Designing a nanobody against putative DnaC

Target, putative DnaC (possibly one domain of it): MDQNTQNLTINNEEEYEKDGIIYCKTCNEPRTVEIPAIGIMRCHCSCQRKENEKKMIAGKIEELRKSSLIGSRFSNATFMTTEVTSKEFGLIYNRCRRYCEVADTVLSRGIGIYLYGEKGRGKTHLTACMANQLITQLHSVLFTNFSEISQAIKNTFGKQHIELGSGKTEQELMEKLAEVEFLFIDDFGTEKVSKGNEDLWLQGKVYDIINSRYVNNRPTIFTSNYSLRELVESRGVADKTVDRIMEMTEIMKLEGVSYRKLLHQSRELPF

Starting design, a 112-residue nanobody (VHH): EVQLVESGGGLVQAGGSLRLSCVASGIELEYVTLAWYRQPPGNERDWVATIKGSRIDYADSVKGRFTVSRDNAKNTLYLQMNSLEPEDTATYYCWDLLFDIWGQGTLVTVSS

Co-folded model of the target and the binder:
Amino acid sequence: MDQNTQNLTINNEEEYEKDGIIYCKTCNEPRTVEIPAIGIMRCHCSCQRKENEKKMIAGKIEELRKSSLIGSRFSNATFMTTEVTSKEFGLIYNRCRRYCEVADTVLSRGIGIYLYGEKGRGKTHLTACMANQLITQLHSVLFTNFSEISQAIKNTFGKQHIELGSGKTEQELMEKLAEVEFLFIDDFGTEKVSKGNEDLWLQGKVYDIINSRYVNNRPTIFTSNYSLRELVESRGVADKTVDRIMEMTEIMKLEGVSYRKLLHQSRELPF
Amino acid sequence: EVQLVESGGGLVQAGGSLRLSCVASGIELEYVTLAWYRQPPGNERDWVATIKGSRIDYADSVKGRFTVSRDNAKNTLYLQMNSLEPEDTATYYCWDLLFDIWGQGTLVTVSS
Repeated sequence: MDQNTQNLTINNEEEYEKDGIIYCKTCNEPRTVEIPAIGIMRCHCSCQRKENEKKMIAGKIEELRKSSLIGSRFSNATFMTTEVTSKEFGLIYNRCRRYCEVADTVLSRGIGIYLYGEKGRGKTHLTACMANQLITQLHSVLFTNFSEISQAIKNTFGKQHIELGSGKTEQELMEKLAEVEFLFIDDFGTEKVSKGNEDLWLQGKVYDIINSRYVNNRPTIFTSNYSLRELVESRGVADKTVDRIMEMTEIMKLEGVSYRKLLHQSRELPF
Repeated sequence: EVQLVESGGGLVQAGGSLRLSCVASGIELEYVTLAWYRQPPGNERDWVATIKGSRIDYADSVKGRFTVSRDNAKNTLYLQMNSLEPEDTATYYCWDLLFDIWGQGTLVTVSS
């Protein structure tokens, strides 16, 4: 820190000096201040304070994006760049956008979304749009799937027995999943639960995550190829898990022509 | 098309009862967050109650007098209003959170 004006470097393109004080050319506010017993020091004008605030917000957004685990495939999914090609897609698109518009309300009440429909209808794209939007609104997000959660839990078993010093425990992972503001679970119910102790153990962990978020009023957003009924009847998901999902989510079905079929029709060769 | 249609309003004496209905089309009420609001003459809309799943929350001014229920087979939300007071005079609306849609409203007049 410079303690007198003789050591202060002026930027003649942006600043001017008058009576020993440096001023911003744009807003005419001082960029230096005299502090008794210390001397002349730099301070921020309104232009610099606004720019510093923008930089701080951008840094926070970047931290939230890094911690979200949104893969590179979806990092650029936004509502603005999403083409709404049907009435059915448009209705769900608008509800997903509205969710983000009322993010503080749904966060405080623990209201999530269960978005289901046939494969290839843009479910994951829409929830990725939501996740990216919530990050720009300075909300914490974790975007994952059950396969990744299962693998992460299994990986902590080795770390508990092998690694010395630092590493994530199962408890630390479960706490992160329970406490993030918005948890996105993609492709829920994809792996059918079979008979076996490992499958029942993993279903117990899934229930624990969902129930902890239910109790703490933390929203959880699901995508799935299956209705809640199909999760129980054909996918082996426990009734208690589905009951929690129904209580804590707005349930939405994405219907209409497959997004992949529309892309093929637009690329069809002439005959 | 998502639509909400209220009915069952009318004139009732103080201390009386009335049941309002909100019939939904284009959505299943069990799967969404709905609310009852009321707008007294010349005033802003006031929250009355909210329902999602089995959870129902009431405004303090109506607690114990009003009851929300749902008939999933008829896709209809009900507001049972008991021990009505002149201060309950209002147009009553149902509202969907994520569709952000309102019904046309049904007028309730409570005379002293």

The site combines helices with a strand. On the target, one helical stretch carries Arg95, Arg98, Tyr99, Val102 and Arg109, with Ile111 in the loop after it. Another carries Met246 to Met248 and leads into the strand from Thr249 to Met252. Numbering is sequential along each chain and follows no antibody scheme. All structures and binding effects here are computed, and none is measured. Each round alters the binder, starting from the best design so far.

Round 1. Changing leucine 97 to glutamine and aspartate 100 to glutamate, both in CDR3, greatly reduces predicted binding. In the starting design, the backbone of Leu97 hydrogen-bonds to target Arg98, while Asp100 lies against that arginine and forms a salt bridge. The variant has no reliable placement on the target. Glutamate keeps the charge but reaches farther, and glutamine makes a hydrophobic position polar, so either could be responsible.

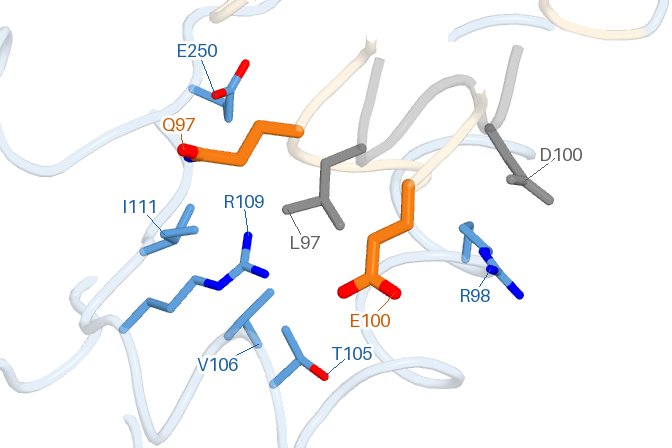
Leucine 97 to glutamine and aspartate 100 to glutamate near target Arg98 and Arg109, with old side chains gray, new ones orange and target residues blue. The close-ups each come from a single predicted structure, whose polar contacts are dashed; the discussion ignores those that don't recur across predictions.

Round 2. Valine 32 to histidine in CDR1, with leucine 98 to aspartate in CDR3, is predicted to be very harmful. Val32 only grazes target Arg95 and Glu250, whereas Leu98 rests against target Arg98, Tyr99 and Glu250. No convincing complex emerges. Aspartate would remove hydrophobic surface and put a negative charge near Glu250, a plausible cost, though the histidine may also contribute.

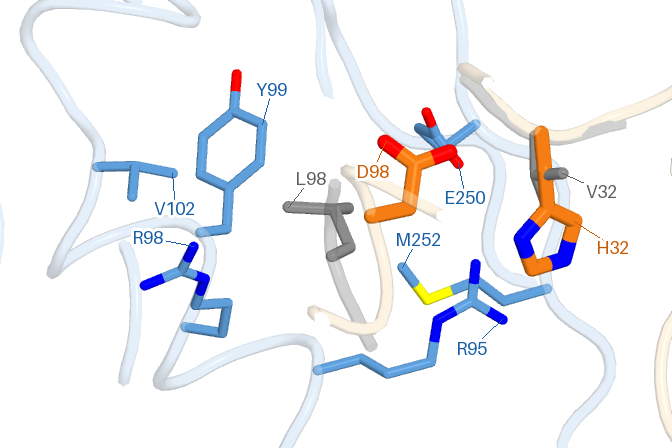
Valine 32 to histidine and leucine 98 to aspartate, overlaid on the earlier pose near target Arg95, Arg98, Tyr99 and Glu250.

Round 3. With tyrosine 31 to leucine alone, predicted affinity is much lower. This CDR1 tyrosine lies against target Met246 and Ile251, and its backbone hydrogen-bonds to the backbone of Ile251. Leucine is hydrophobic and could in principle keep that bond, yet the model cannot place the variant with confidence. The contacts leave the size of this loss unexplained.

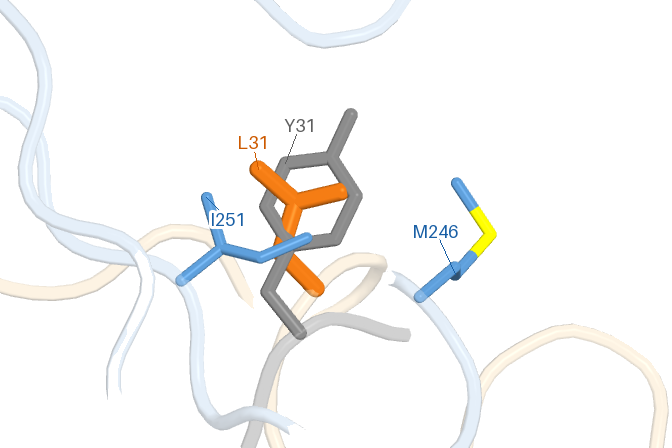
Tyrosine 31 to leucine, beside target Met246 and Ile251.

Round 4. Tyrosine 31 to aspartate also comes out far behind in the prediction. There is no dependable pose from which to read new contacts. A carboxylate is costly to strip of water, and the nonpolar side chains of target Met246 and Ile251 would probably offer little in return. Charge cannot be the whole story at this position, however, given the leucine result.

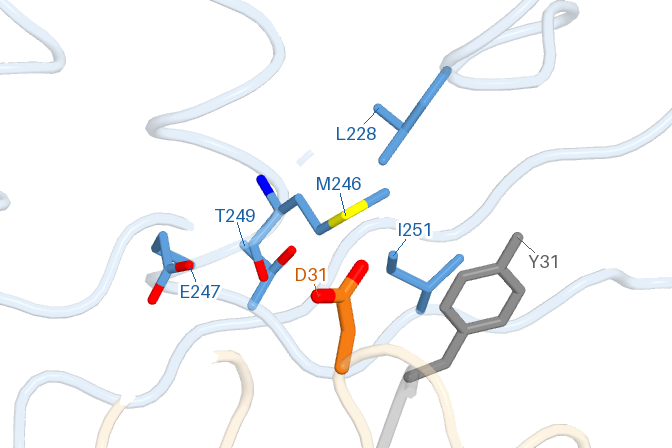
Tyrosine 31 to aspartate, overlaid on the earlier pose near target Met246, Glu247 and Ile251.

Round 5. Pairing tyrosine 31 to arginine with aspartate 100 to glutamate is predicted to weaken binding sharply. The tyrosine's packing on target Ile251 and the aspartate's salt bridge to target Arg98 are disturbed together, and the binder's placement becomes uncertain. Glutamate 100 has now appeared in two unfavorable variants, but never alone. The starting design remains the best design so far.

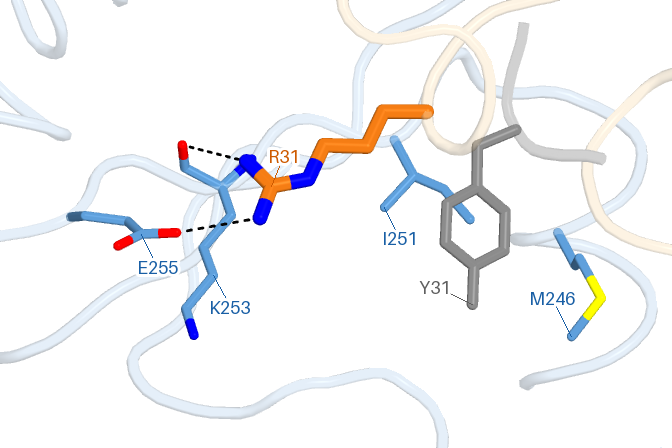
Tyrosine 31 to arginine, near target Met246, Ile251, Lys253 and Glu255.

Round 6. Valine 32 to lysine, lysine 52 to tyrosine and arginine 55 to tryptophan together leave predicted binding greatly reduced. In CDR2, Lys52 had hydrogen-bonded to the backbone of target Met246 and Thr249, while Arg55 sat close to the like charge of target Arg109. Removing that repulsion might seem useful, but the variant finds no clear pose. It also brings in bulky rings and a positive charge near target Arg95, and these effects cannot be separated.

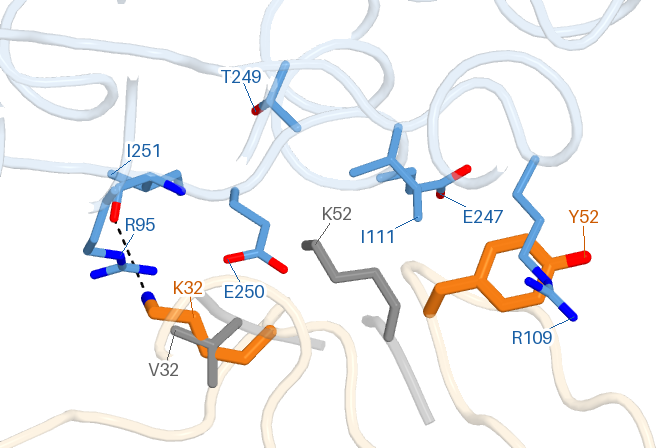
Lysine 52 to tyrosine and valine 32 to lysine, near target Arg95, Ile111, Thr249 and Glu250.

Round 7. With tyrosine 31 to alanine and glycine 53 to asparagine, predicted binding is improved. Ala31 gives up the contact with target Met246 but keeps the backbone bond and packing with target Ile251. Gly53 had hardly reached target Glu247, whereas Asn53 hydrogen-bonds to the target backbone at Met246. Binder Arg55 and Asp57 also settle against target Arg109. The new amide may help anchor CDR2, although neither change is tested alone. Both are carried forward.

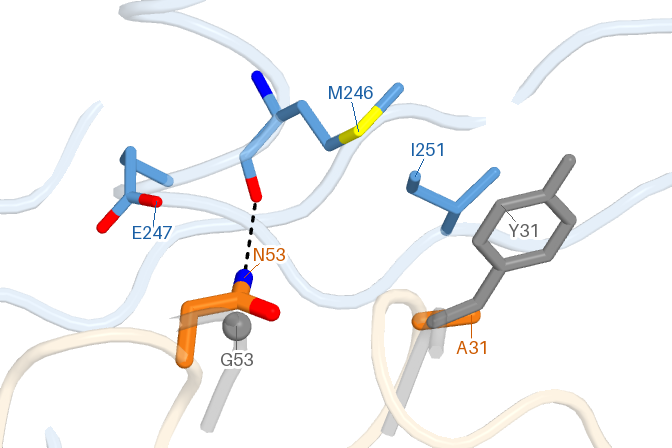
Tyrosine 31 to alanine and glycine 53 to asparagine, with target Met246, Glu247 and Ile251.

Round 8. Lysine 52 to phenylalanine is predicted to strengthen binding further. The lysine's hydrogen bonds to the target backbone give way to a ring packed against target Ile111, Met248 and Thr249. Binder Asn53 gains bonds to the backbone of target Glu247 and Thr249, and binder Leu98 reaches target Arg95, though Arg55 and Asp57 lose their packing on target Arg109. A likely reading is that phenylalanine fits this nonpolar patch while asparagine takes over the polar work. Phe52 joins the best design so far.

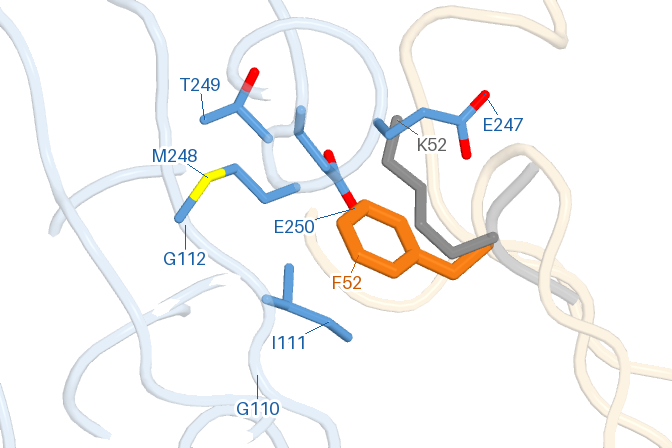
Lysine 52 to phenylalanine, among target Ile111, Met248 and Thr249.

Round 9. Changing threonine 33 to lysine, serine 54 to threonine and arginine 55 to tyrosine makes predicted affinity much lower. Thr33 had touched target Ile111 and hydrogen-bonded to target Glu250 through both backbone and side chain. Ser54 had held target Glu247 in the same way, and Arg55 had bonded to target Asn217 and the backbone of Arg109. No trustworthy pose remains. Lysine may be too long for the threonine's place despite the nearby glutamate, but any of these changes could matter.

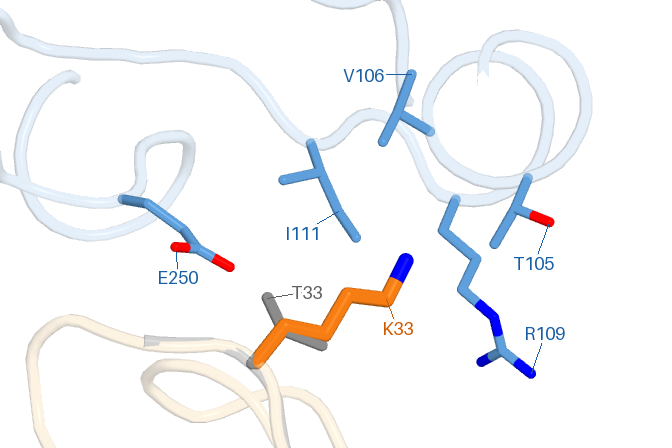
Threonine 33 to lysine, overlaid on the earlier pose near target Arg109, Ile111 and Glu250.

Round 10. The combination of valine 32 to phenylalanine, aspartate 57 to proline and leucine 97 to phenylalanine falls far behind in the prediction. Asp57 had formed a salt bridge with target Arg109, and Leu97 had nestled against target Val102 and Thr105. The variant's position on the target is unresolved. Proline cannot make the salt bridge and restricts the backbone, while the new rings may crowd the helix.

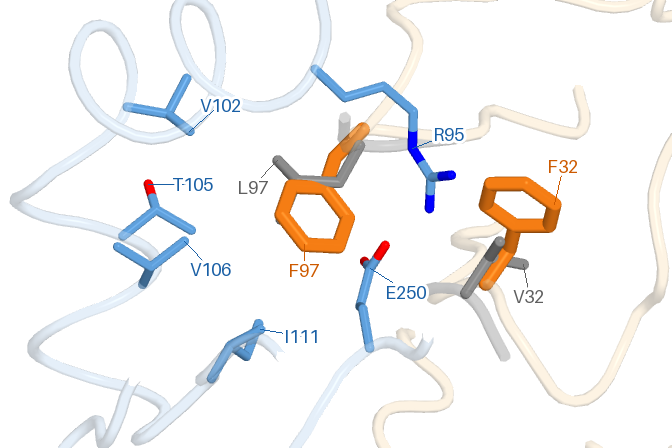
Leucine 97 to phenylalanine and valine 32 to phenylalanine, overlaid on the earlier pose near target Arg95, Val102, Thr105 and Glu250.

Round 11. Alanine 31 to phenylalanine leaves predicted binding essentially unchanged. Both residues touch target Ile251 and make the same backbone bond to it, so the ring finds no new partner. In this setting the backbone pairing seems to matter more than side-chain size, though that does not explain the earlier leucine result. Ala31 stays.

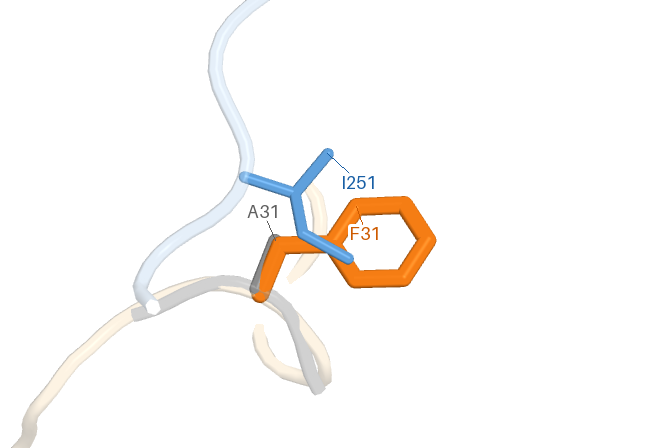
Alanine 31 to phenylalanine, beside target Ile251.

Round 12. Arginine 55 to asparagine is predicted to be harmless, with no clear gain. The arginine's hydrogen bonds to target Asn217 and the backbone of Arg109 disappear, and the shorter asparagine makes no lasting contact. Those bonds apparently add little, perhaps because water can replace them. The change is not kept.

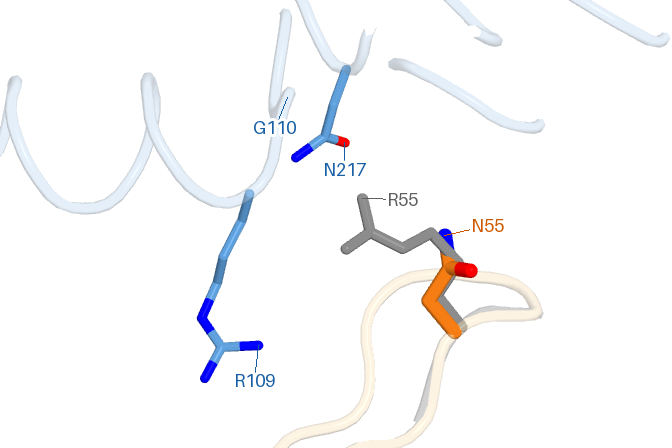
Arginine 55 to asparagine, near target Arg109, Gly110 and Asn217.

Round 13. Alanine 31 to phenylalanine, arginine 55 to lysine and phenylalanine 99 to threonine together come out ahead in the prediction. Phe31 keeps the contacts with target Ile251. Lys55 retains the bond to target Asn217 but loses the one to Arg109, and Thr99 rests on target Arg95 as the phenylalanine did. These contacts do not explain the gain. Phe31 alone made little difference, which hints at the other changes or the combination, without isolating a cause. All three are carried forward.

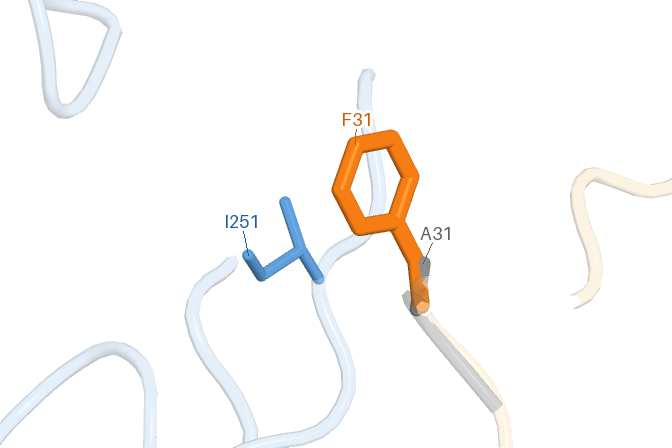
Alanine 31 to phenylalanine, shown with target Ile251.

Round 14. After lysine 55 to glutamine, predicted affinity is about the same. The hydrogen bond to target Asn217 is lost, and glutamine merely brushes target Arg109 and Glu247. As with asparagine, the result suggests that this position needs neither a positive charge nor that bond. Lys55 remains in the best design so far.

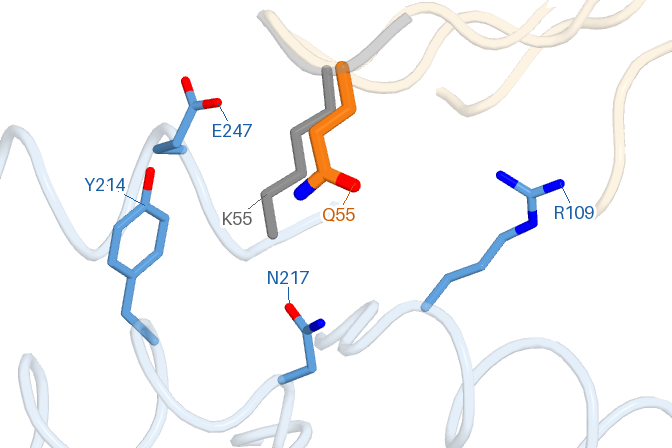
Lysine 55 to glutamine, near target Arg109, Asn217 and Glu247.

Round 15. Phenylalanine 31 to valine, phenylalanine 52 to tryptophan and leucine 98 to valine are together predicted to be very harmful. The original residues had covered target Ile251, the patch around target Ile111 and the helix at target Arg98, respectively. The model now gives no credible arrangement of the pair. Tryptophan may be too large for the patch, and the valines may fit their places poorly, but the causes are entangled.

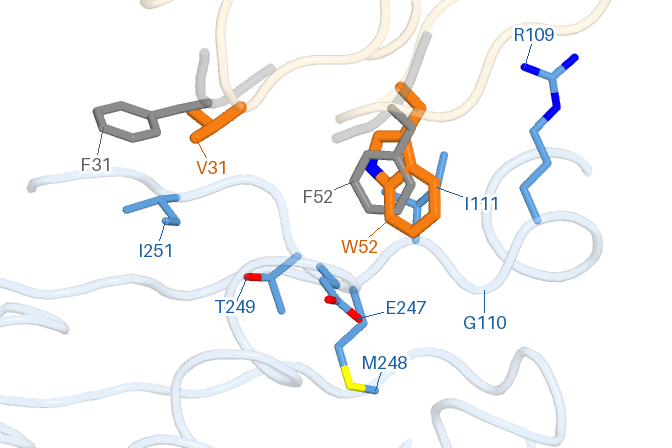
Phenylalanine 52 to tryptophan and phenylalanine 31 to valine, near target Ile111, Met248, Thr249 and Ile251.

Round 16. Phenylalanine 52 to threonine with leucine 98 to valine is predicted to weaken binding greatly. Thr52 only skims the patch that the ring had filled, and Val98 keeps target Arg95, Arg98 and Tyr99 but loses Glu250. Binder Asn53 lets go of target Glu247, and binder Thr50 leaves target Arg109. In exchange, binder Val32 meets target Arg95 and Glu250, and binder Tyr37 bonds to target Arg109. These additions seem not to make up for the packing lost with the smaller side chains.

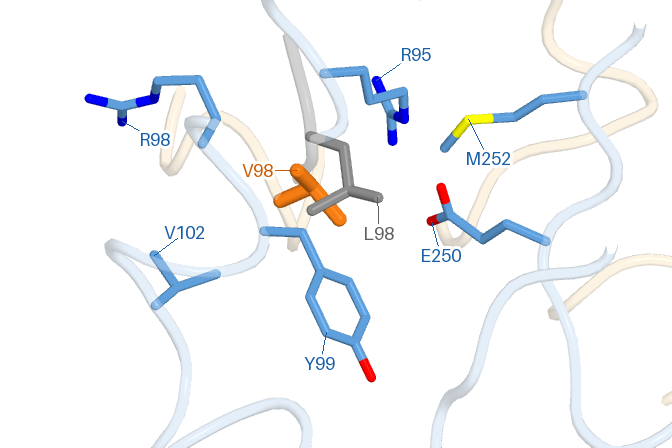
Leucine 98 to valine, near target Arg95, Arg98, Tyr99 and Glu250.

The best design overall is the one from round 13: EVQLVESGGGLVQAGGSLRLSCVASGIELEFVTLAWYRQPPGNERDWVATIFNSKIDYADSVKGRFTVSRDNAKNTLYLQMNSLEPEDTATYYCWDLLTDIWGQGTLVTVSS

It differs from the start at Phe31, Phe52, Asn53, Lys55 and Thr99. Its predicted binding is much stronger, and its interface is modelled with confidence.

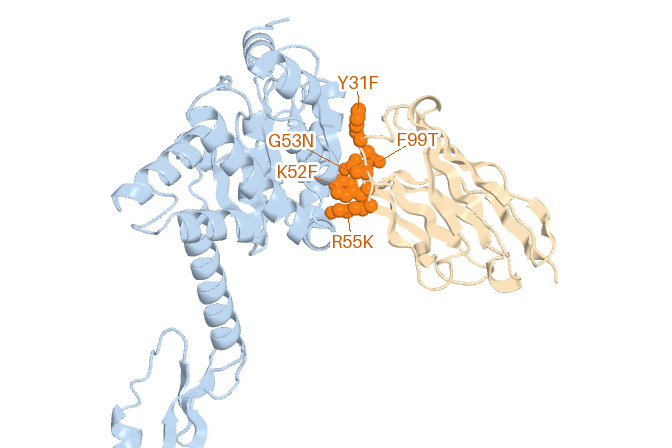
The whole final complex, with the target pale blue, the binder pale orange and side chains that differ from the start as orange spheres.

Along the target's strand and the helix before it, the predictions favor hydrogen bonds arranged around a hydrophobic contact. The clearest single gain is phenylalanine at binder position 52, against target Ile111, Met248 and Thr249. Beside it, binder Asn53 bonds to the target backbone, and the small hydroxyl residues Thr33 and Ser54 engage target Glu250 and Glu247. Binder position 31 pairs its backbone with target Ile251 and accepts alanine or phenylalanine once Asn53 is present.

Along the arginine-rich helix, the favored designs keep binder Leu97 and Leu98 for packing, Asp100 opposite target Arg98 and Asp57 opposite target Arg109. Binder position 55 tolerates several polar side chains, and threonine serves at 99.

The predictions argue against leucine or aspartate at binder position 31, at least in the starting design. They also disfavor variants with tyrosine, tryptophan or threonine at 52, aspartate or valine at 98, glutamate at 100, or larger residues at 32, 33 and 97. Those changes were only tried in combination, so each is a caution whose individual effect is unknown.